# Mutations in a nanobody designed against a BrnT family toxin

Target, a BrnT family toxin: MHERRFSWGANKAEANQQKHGVRFTDAVFVFGDPYRTERLDDRYGYGEERWVTTGMVRGRVLVVVYTEDTDEDNTTRLISARRARRDEQEGHYRARHRGS

Starting nanobody, with residues numbered sequentially along each chain: QVQLQESGGGLVQAGGSLRLSCAASGSISSFYYIGWYRQAPGKQRELVAVIHGNIIAQADSVKGRFTISRDNAKNTVYLQMDSLRPEDTAVYYCNAESKYSPGLSYWGQGTQVTVSS

Predicted starting complex, target first:
Amino acid sequence: MHERRFSWGANKAEANQQKHGVRFTDAVFVFGDPYRTERLDDRYGYGEERWVTTGMVRGRVLVVVYTEDTDEDNTTRLISARRARRDEQEGHYRARHRGS
Amino acid sequence: QVQLQESGGGLVQAGGSLRLSCAASGSISSFYYIGWYRQAPGKQRELVAVIHGNIIAQADSVKGRFTISRDNAKNTVYLQMDSLRPEDTAVYYCNAESKYSPGLSYWGQGTQVTVSS
């Protein structure tokens, strides 16, 4: 099975834990949810390749922002992670039922 | 009772290599994830690398230098540490989280890695 690699900065991970109460070591496993959804996050700046994924980890729906570095071995870099809001949770649950 | 035992630490010169091993007393498949943290004197314990299924996550500071792997038959996880720097000096701990009790984690006693310049 082909592995998928993820990375993050220690300061960003600590800041995210303090701000959102979400560890990046938990957030990374959103990518193991076969029902996760994703969308391009086209906000400011020249970091135009930011993505937002929504998926379930151990019964909780998380929203994770990430980027891909095309110059490396397909490593995904985590930027932020938070618990999904109620409307986002409901949207994810509807997607899970449709994907059956 | 799950026990984790680290080995492979020691003193090495900058640019050198070490391989850490973490042997688990129970089946490694009973963990949600398993991996390595480290703690330098006066600093908080920080992630080095974790593995679960085909997902590997690691700190940016060790990317390209450290490689985590597992051998399920031996219930062992490895950390290959190459291009070592003095900043890598720390006690390295094996850590695993239970598949069945979220938030329940197990820690080894730690192994010292010292990188001299």
């Amino acid at each position: 099975m082909h592995e998928r690699r993820f990375s993050w900065g220690a300061n960003k991970a600590e800041a995210n834990q303090q701000k959102h109460g979400v560890r990046f070591t938990d957030a990374v496993f959103v990518f193991g949810d076969p029902y996760r959804t994703e969308r391009l996050d086209d906000r400011y700046g020249y970091g135009e390749e930011r993505w937002v994924t929504t998926g379930m980890v151990r019964g909780r729906v998380l929203v994770v922002v990430y980027t891909e570095d095309t110059d490396e071995d397909n490593t995904t870099r985590l930027i932020s992670a938070r618990r999904a809001r109620r409307d986002e949770q409901e949207g994810h649950y509807r997607a899970r039922h449709r994907g059956s | 009772q799950v026990q984790l035992q680290e080995s492979g630490g020691g003193l090495v010169q900058a640019g050198g290599s070490l391989r850490l091993s973490c042997a688990a007393s129970g089946s490694i498949s009973s963990f949600y994830y398993i991996g390595w943290y480290r703690q330098a004197p006066g600093k908080q314990r920080e992630l080095v690398a974790v593995i679960h299924g085909n997902i590997i996550a690691q700190a940016d500071s060790v990317k390209g230098r450290f490689t985590i792997s597992r051998d399920n038959a031996k219930n062992t996880v490895y950390l290959q540490m190459d291009s070592l720097r003095p900043e890598d000096t720390a006690v390295y701990y094996c850590n695993a989280e239970s598949k069945y009790s979220p938030g329940l984690s197990y820690w080894g006693q730690g192994t010292q890695v010292t990188v001299s310049s």

All structures and binding effects are computed rather than measured, and may be mistaken.

## Trial 1: Y33I/A57E/S101T/G103P

Relative to the starting sequence, Y33I/A57E/S101T/G103P is predicted to bind far worse. No reliable complex emerges. Originally, binder Y33 rests against target F29, and binder A57 against target W8 and V28. A glutamate beside these hydrophobic residues is plausibly costly, although the four mutations cannot be separated.

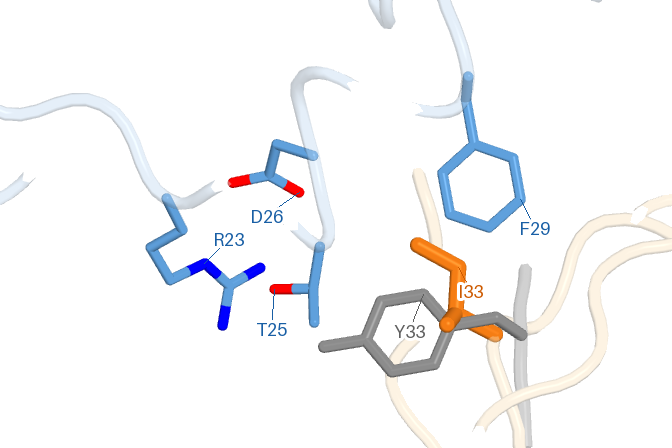
Y33I, superposed on the earlier pose, near target R23, T25, D26 and F29, with the old side chain gray, the new one orange and target residues blue. These views use one predicted model apiece and draw its polar contacts as dashes; a bond that most other predictions lack is treated as absent in the text.

## Trial 2: Y32F

The predicted effect of Y32F is an increase in binding. Removing this CDR1 hydroxyl costs the residue its contacts with target F29 and R58, so any benefit appears indirect. Binder Y33, V50 and A57 gain contacts with target R58, F29 and F6, respectively, while binder D60 and P102 lose packing against target W8 and R58. The variant becomes the parent sequence.

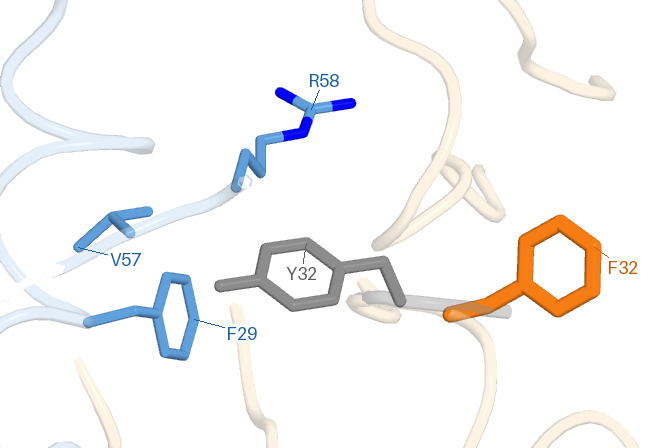
Y32F with target F29, V57 and R58.

## Trial 3: Y33K/S98Y

In the model, Y33K/S98Y seems to hurt binding. Binder K33 still touches target F29 and adds a salt bridge to D26 and a hydrogen bond to the T25 backbone. However, it also lies near target R23 and R58, whose repulsion may offset those gains. Binder Y98 preserves the backbone hydrogen bond that serine makes to target R58. Neither mutation is kept.

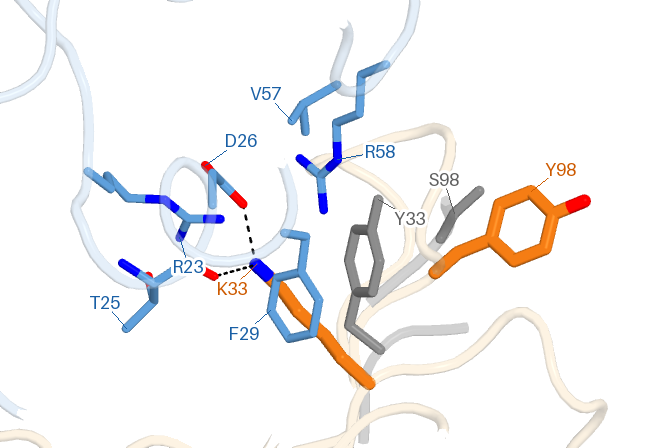
Y33K/S98Y with target R23, T25, D26, F29, V57 and R58.

## Trial 4: Y33F

The Y33F variant is expected to bind less strongly than the parent sequence. Phenylalanine meets target F29 and R58 just as tyrosine does, so the contacts do not explain the loss. The hydroxyl may suit the polar surroundings, and tyrosine is retained.

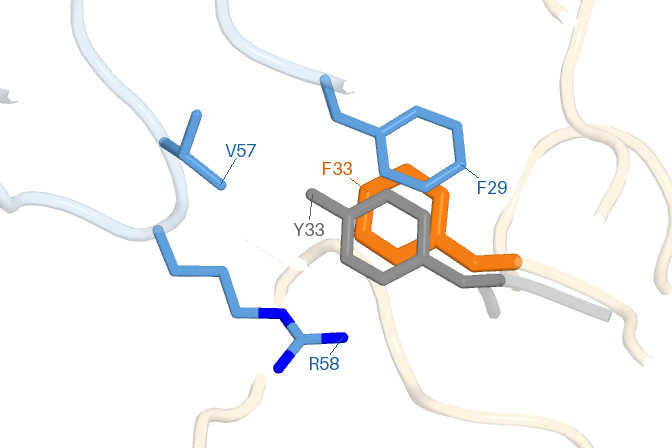
Y33F with target F29, V57 and R58.

## Trial 5: I56P/S101T/P102L/G103A

I56P/S101T/P102L/G103A yields a much looser predicted binder, with no dependable placement on the target. In the parent sequence, binder I56 hydrogen-bonds to target R4 and F6 through the main chain, as in a β-sheet. Proline lacks the amide hydrogen this pairing needs, making it a likelier cause than the three CDR3 mutations, whose positions hardly engage the target. The variant is discarded.

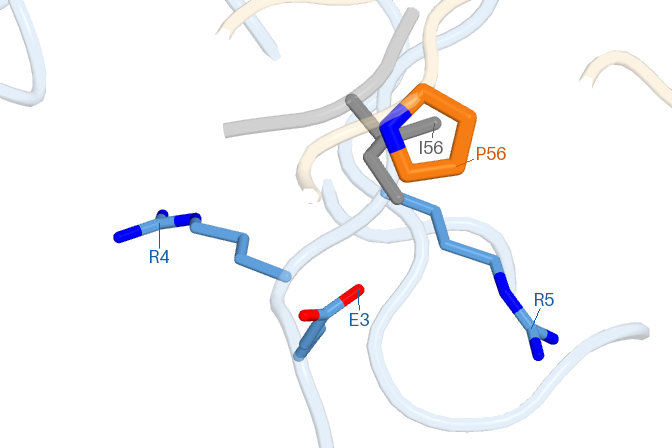
I56P with target E3, R4 and R5.

## Trial 6: Y33F/I55T

Compared with the parent sequence, Y33F/I55T is predicted to bind far worse and has no well-defined bound position. Y33F alone is less damaging, which implicates I55T in the additional loss. Binder I55 sits against target F6, F29 and F31, an aromatic cluster probably ill suited to the smaller, polar threonine. Both mutations are dropped.

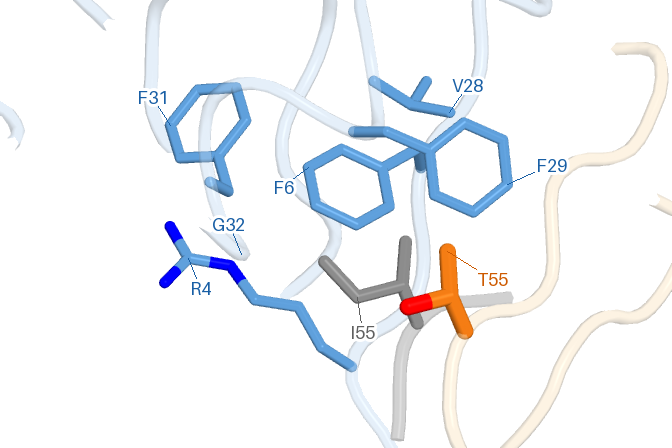
I55T with target R4, F6, V28, F29, F31 and G32.

## Trial 7: F32Y/G53N/L104E/S105T

The computed change for F32Y/G53N/L104E/S105T is a decrease in binding. Binder Y32 regains target F29 and R58, but the contacts that Y33, V50 and A57 acquired in trial 2 disappear. The other three positions make no lasting contact before or after mutation, though indirect effects remain possible. The parent sequence stands.

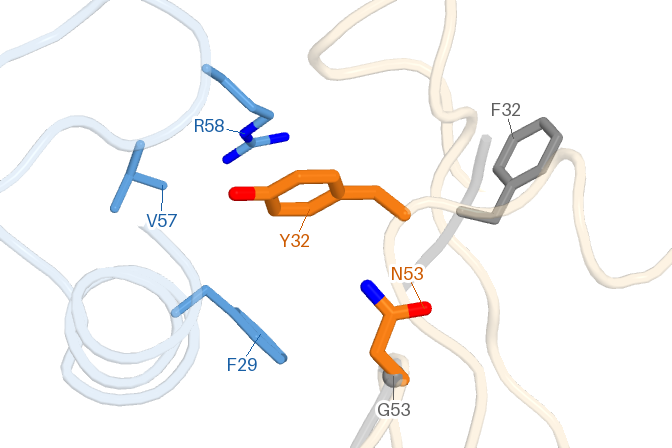
F32Y/G53N with target F29, V57 and R58.

## Trial 8: A59I/S105H

By prediction, A59I/S105H seems to help binding. Two previously unengaged binder positions now graze the target: I59 at W8 and A10, and H105 at R23. Binder F32 also settles against target F29, V57 and R58, while binder Y33 and E97 lose packing with R58, and V50 with F29. The longer side chains may extend the interface, though neither can be credited individually. Both are carried forward.

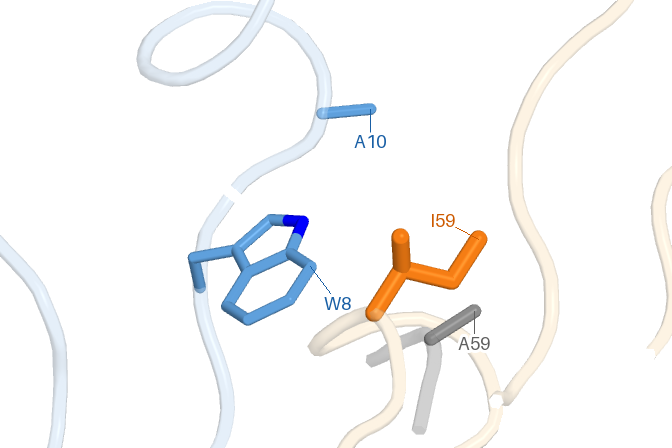
A59I with target W8 and A10.

## Trial 9: S101I

The S101I variant is expected to bind about as strongly as the parent sequence. Both serine and isoleucine only brush target R58, suggesting that this CDR3 position offers little hydrophobic surface to bury. Serine stays.

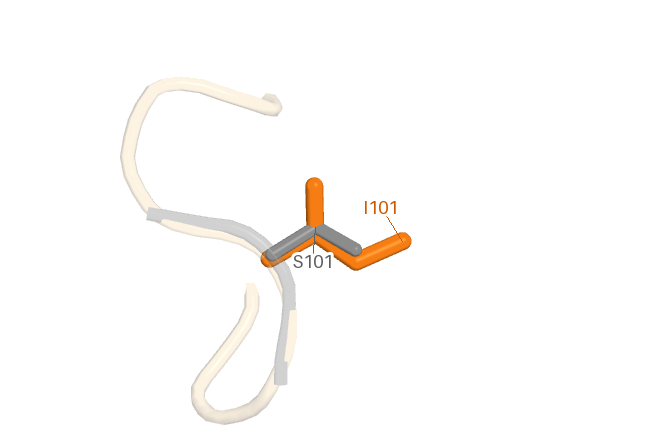
S101I, with no target residue close enough to be drawn.

## Trial 10: I55L/S98G

I55L/S98G gives a looser predicted binder than the parent sequence. Binder L55 keeps target F6 and F29 but no longer reaches F31, and binder A57 loses target F6. Glycine at binder position 98 maintains the backbone bond to target R58. Leucine's different branching may fit the cluster less well, although added flexibility from glycine could also contribute. Neither is adopted.

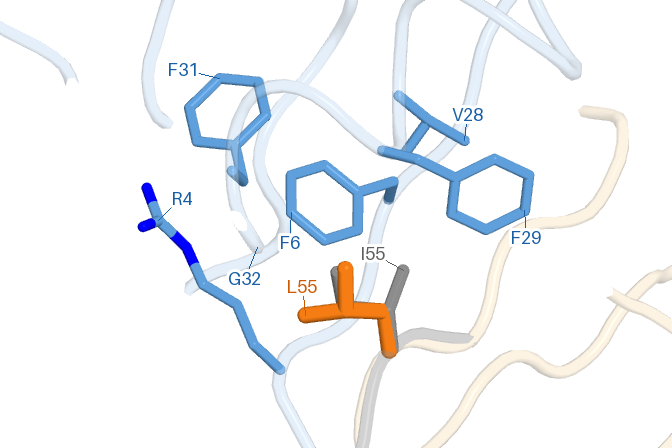
I55L with target R4, F6, V28, F29, F31 and G32.

## Trial 11: K99E/S101Q

Against the parent sequence, K99E/S101Q is predicted to bind about equally well. Binder position 99 bonds to target R58 through its backbone in both designs, which may explain why a charge reversal is tolerated. Binder Q101 gives up only a marginal contact with that arginine. The parent sequence is unchanged.

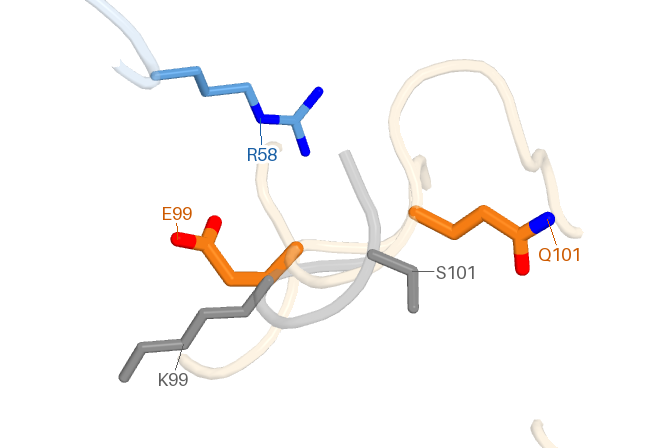
K99E/S101Q with target R58.

## Trial 12: A57P/Q58K/S98L/H105G

The modelled effect of A57P/Q58K/S98L/H105G is a large decrease in binding, and the complex cannot be placed with confidence. In the parent sequence, binder A57 nestles against target F6, W8 and V28, while binder Q58 pairs with the backbone of F6 and W8. Proline could distort this strand, but lysine or the mutations at binder S98 and H105, which face target R58 and R23, may share responsibility. None is kept.

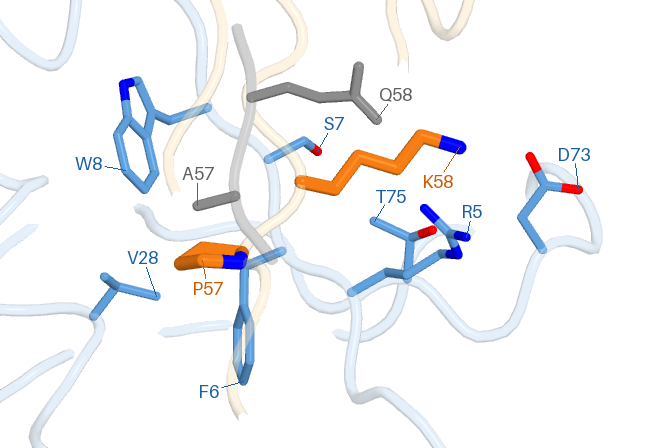
A57P/Q58K, superposed on the earlier pose, near target R5, F6, S7, W8 and V28.

## Trial 13: I55F/S98D

Computationally, I55F/S98D seems to hurt binding. Binder F55 adds target R4 and G32 to the three phenylalanines that isoleucine contacts, and binder D98 retains the backbone bond to target R58. However, binder A57 loses target F6 and V28, and binder F32 loses target V57. The bulky ring may displace neighboring contacts, though an effect of aspartate is not excluded. The variant is set aside.

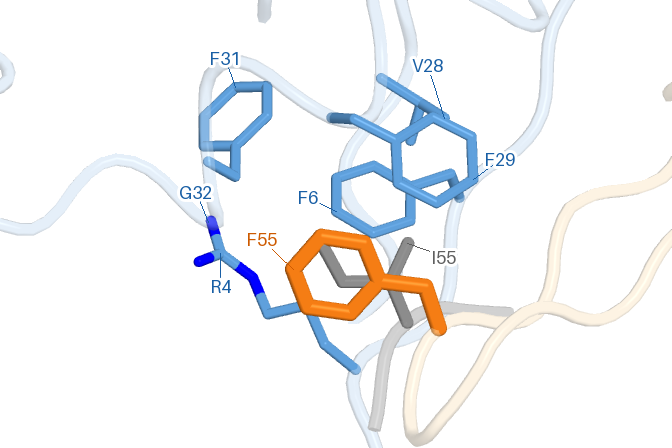
I55F with target R4, F6, V28, F29, F31 and G32.

## Trial 14: I55P/I59V

The I55P/I59V variant is expected to bind much less strongly than the parent sequence, and no credible binding mode is found. Binder I59 only skims target W8 and A10, so proline is the likelier cause. It removes the isoleucine that meets target F6, F29 and F31 and constrains the backbone beside the paired strand. Both isoleucines are retained.

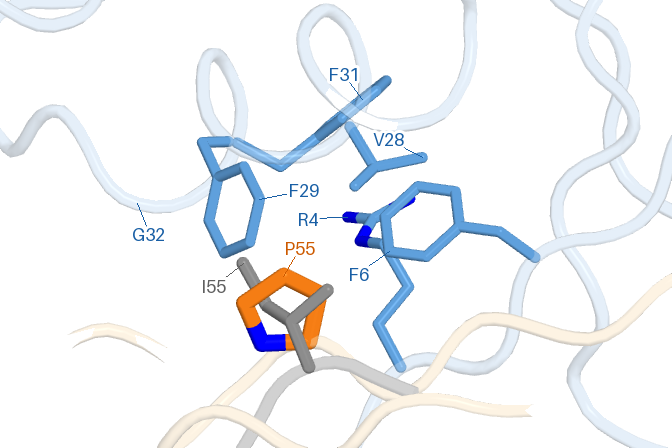
I55P with target R4, F6, V28, F29, F31 and G32.

## Trial 15: F32Y/G53N/I59A/H105T

F32Y/G53N/I59A/H105T produces a far looser predicted binder. Binder Y32 keeps target R58 but loses F29 and V57, and binder A57 loses target F6. The light contacts of binder position 59 with target A10 and position 105 with target R23 also vanish. G53N, shared with trial 7, touches no target residue but might disturb the CDR2 turn. No single cause is isolated, and the parent sequence stands.

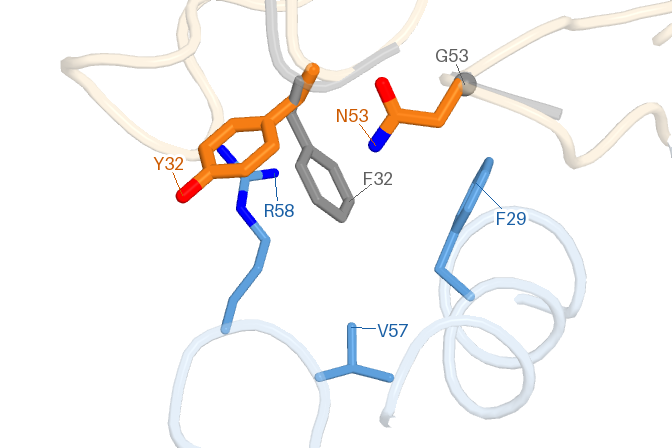
F32Y/G53N with target F29, V57 and R58.

## Trial 16: H52I/Q58M

Relative to the parent sequence, H52I/Q58M is predicted to bind far worse. Binder I52 adds target V28 to the existing F29 contact, and binder M58 preserves the backbone pairing with target F6 and W8. Yet binder I55 loses target F29 and F31, and binder F32 loses target V57. The branched residue at position 52 may push I55 out of its aromatic site, although methionine is not tested separately. Neither is carried forward.

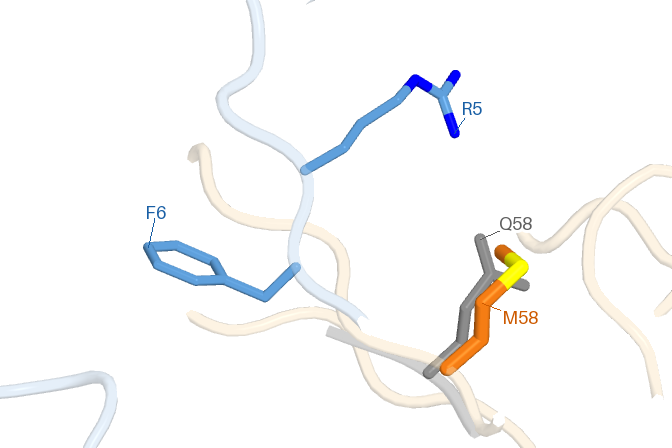
Q58M with target R5 and F6.

## Trial 17: I56V

The computed change in binding for I56V is negligible. Valine, also β-branched and suited to strands, maintains the backbone bonds to target R4 and F6 and the contact with E3. It additionally touches target R5, while binder A57 loses target V28. The parent sequence keeps isoleucine.

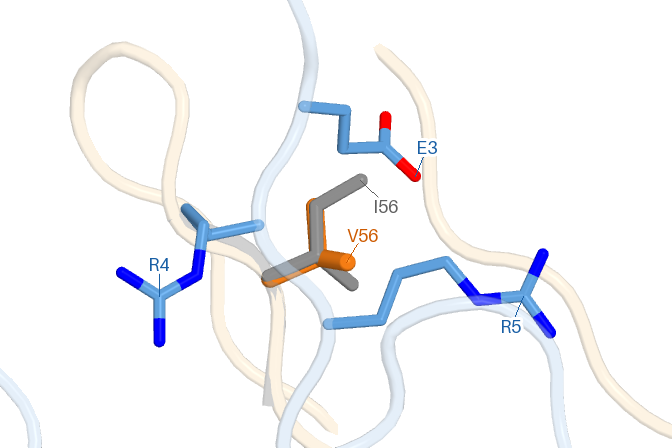
I56V with target E3, R4 and R5.

## Trial 18: I34M/H52R/I56V/Y100D

In the prediction, I34M/H52R/I56V/Y100D seems to help binding. Binder R52 lies against target F29 as histidine does, possibly allowing a cation–π interaction, and V56 behaves as in trial 17. Binder position 34 remains off the interface, and D100 relinquishes a faint contact with target R58.

Elsewhere, binder V50 regains target F29 and binder Q58 adds a hydrogen bond to the target F6 backbone, while binder A57 loses target V28 and binder K99 loses its bond to target R58. Since I56V alone appears neutral, the gain probably involves the other mutations. All four enter the parent sequence.

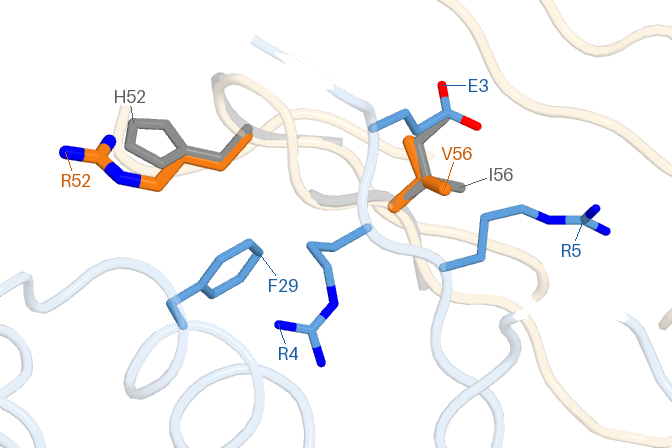
H52R/I56V with target E3, R4, R5 and F29.

## Trial 19: F32Y

The F32Y variant is expected to bind about as strongly as the parent sequence. Tyrosine keeps target F29 and R58 but loses V57, and binder V50 loses target F29. The advantage of phenylalanine in trial 2 therefore seems to depend on the surrounding sequence. F32 is retained.

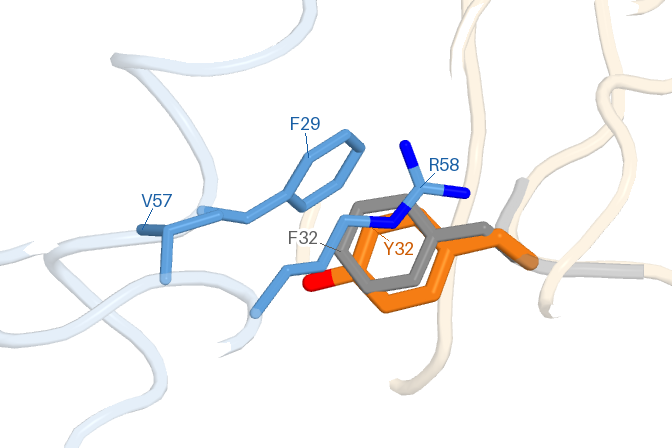
F32Y with target F29, V57 and R58.

## Final design and features of the interface

The best design, from trial 18, carries Y32F/I34M/H52R/I56V/A59I/Y100D/S105H. It has a confidently modelled interface and is predicted to bind far better than the starting nanobody.

Final sequence: QVQLQESGGGLVQAGGSLRLSCAASGSISSFFYMGWYRQAPGKQRELVAVIRGNIVAQIDSVKGRFTISRDNAKNTVYLQMDSLRPEDTAVYYCNAESKDSPGLHYWGQGTQVTVSS

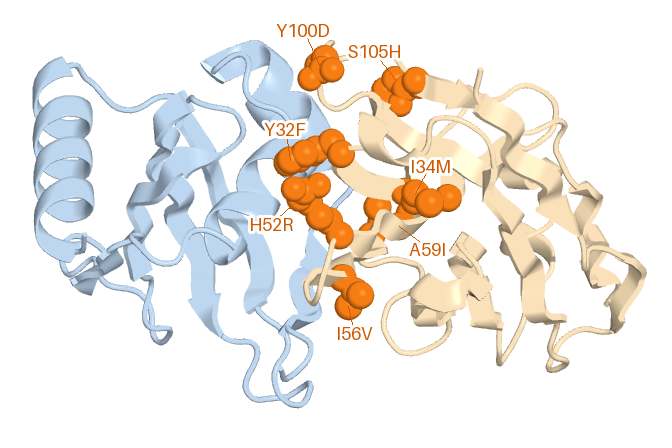
The final complex, with the target pale blue, the binder pale orange and side chains that differ from the start as orange spheres.

The predictions favor a CDR2 strand that pairs with the backbone of target R4, F6 and W8 through binder N54, V56, Q58 and the adjoining framework residue D60. Binder position 56 accepts isoleucine or valine, and the small A57 fits against target F6 and W8. Every variant with proline at binder position 55, 56 or 57 fares very poorly, although each carries other mutations.

The models also favor covering the target's aromatic patch. Isoleucine at binder position 55 spans target F6, F29 and F31, and no variant with a smaller, larger or differently branched replacement matches it. Binder F32, Y33, V50 and R52 surround target F29. Tyrosine is preferred at binder position 33, either tested aromatic residue can serve at 32, and histidine or arginine appears suitable at 52.

Binder E97, never mutated here, forms salt bridges with target R23 and R58. Binder S98 bonds to R58 through its backbone, yet all variants replacing it fare worse, so serine is the cautious choice. Binder I59 and H105 help as a pair, while positions 99 and 101 appear permissive. The predictions argue against lysine near the two target arginines, polar residues in the aromatic patch, and added contacts that displace existing packing.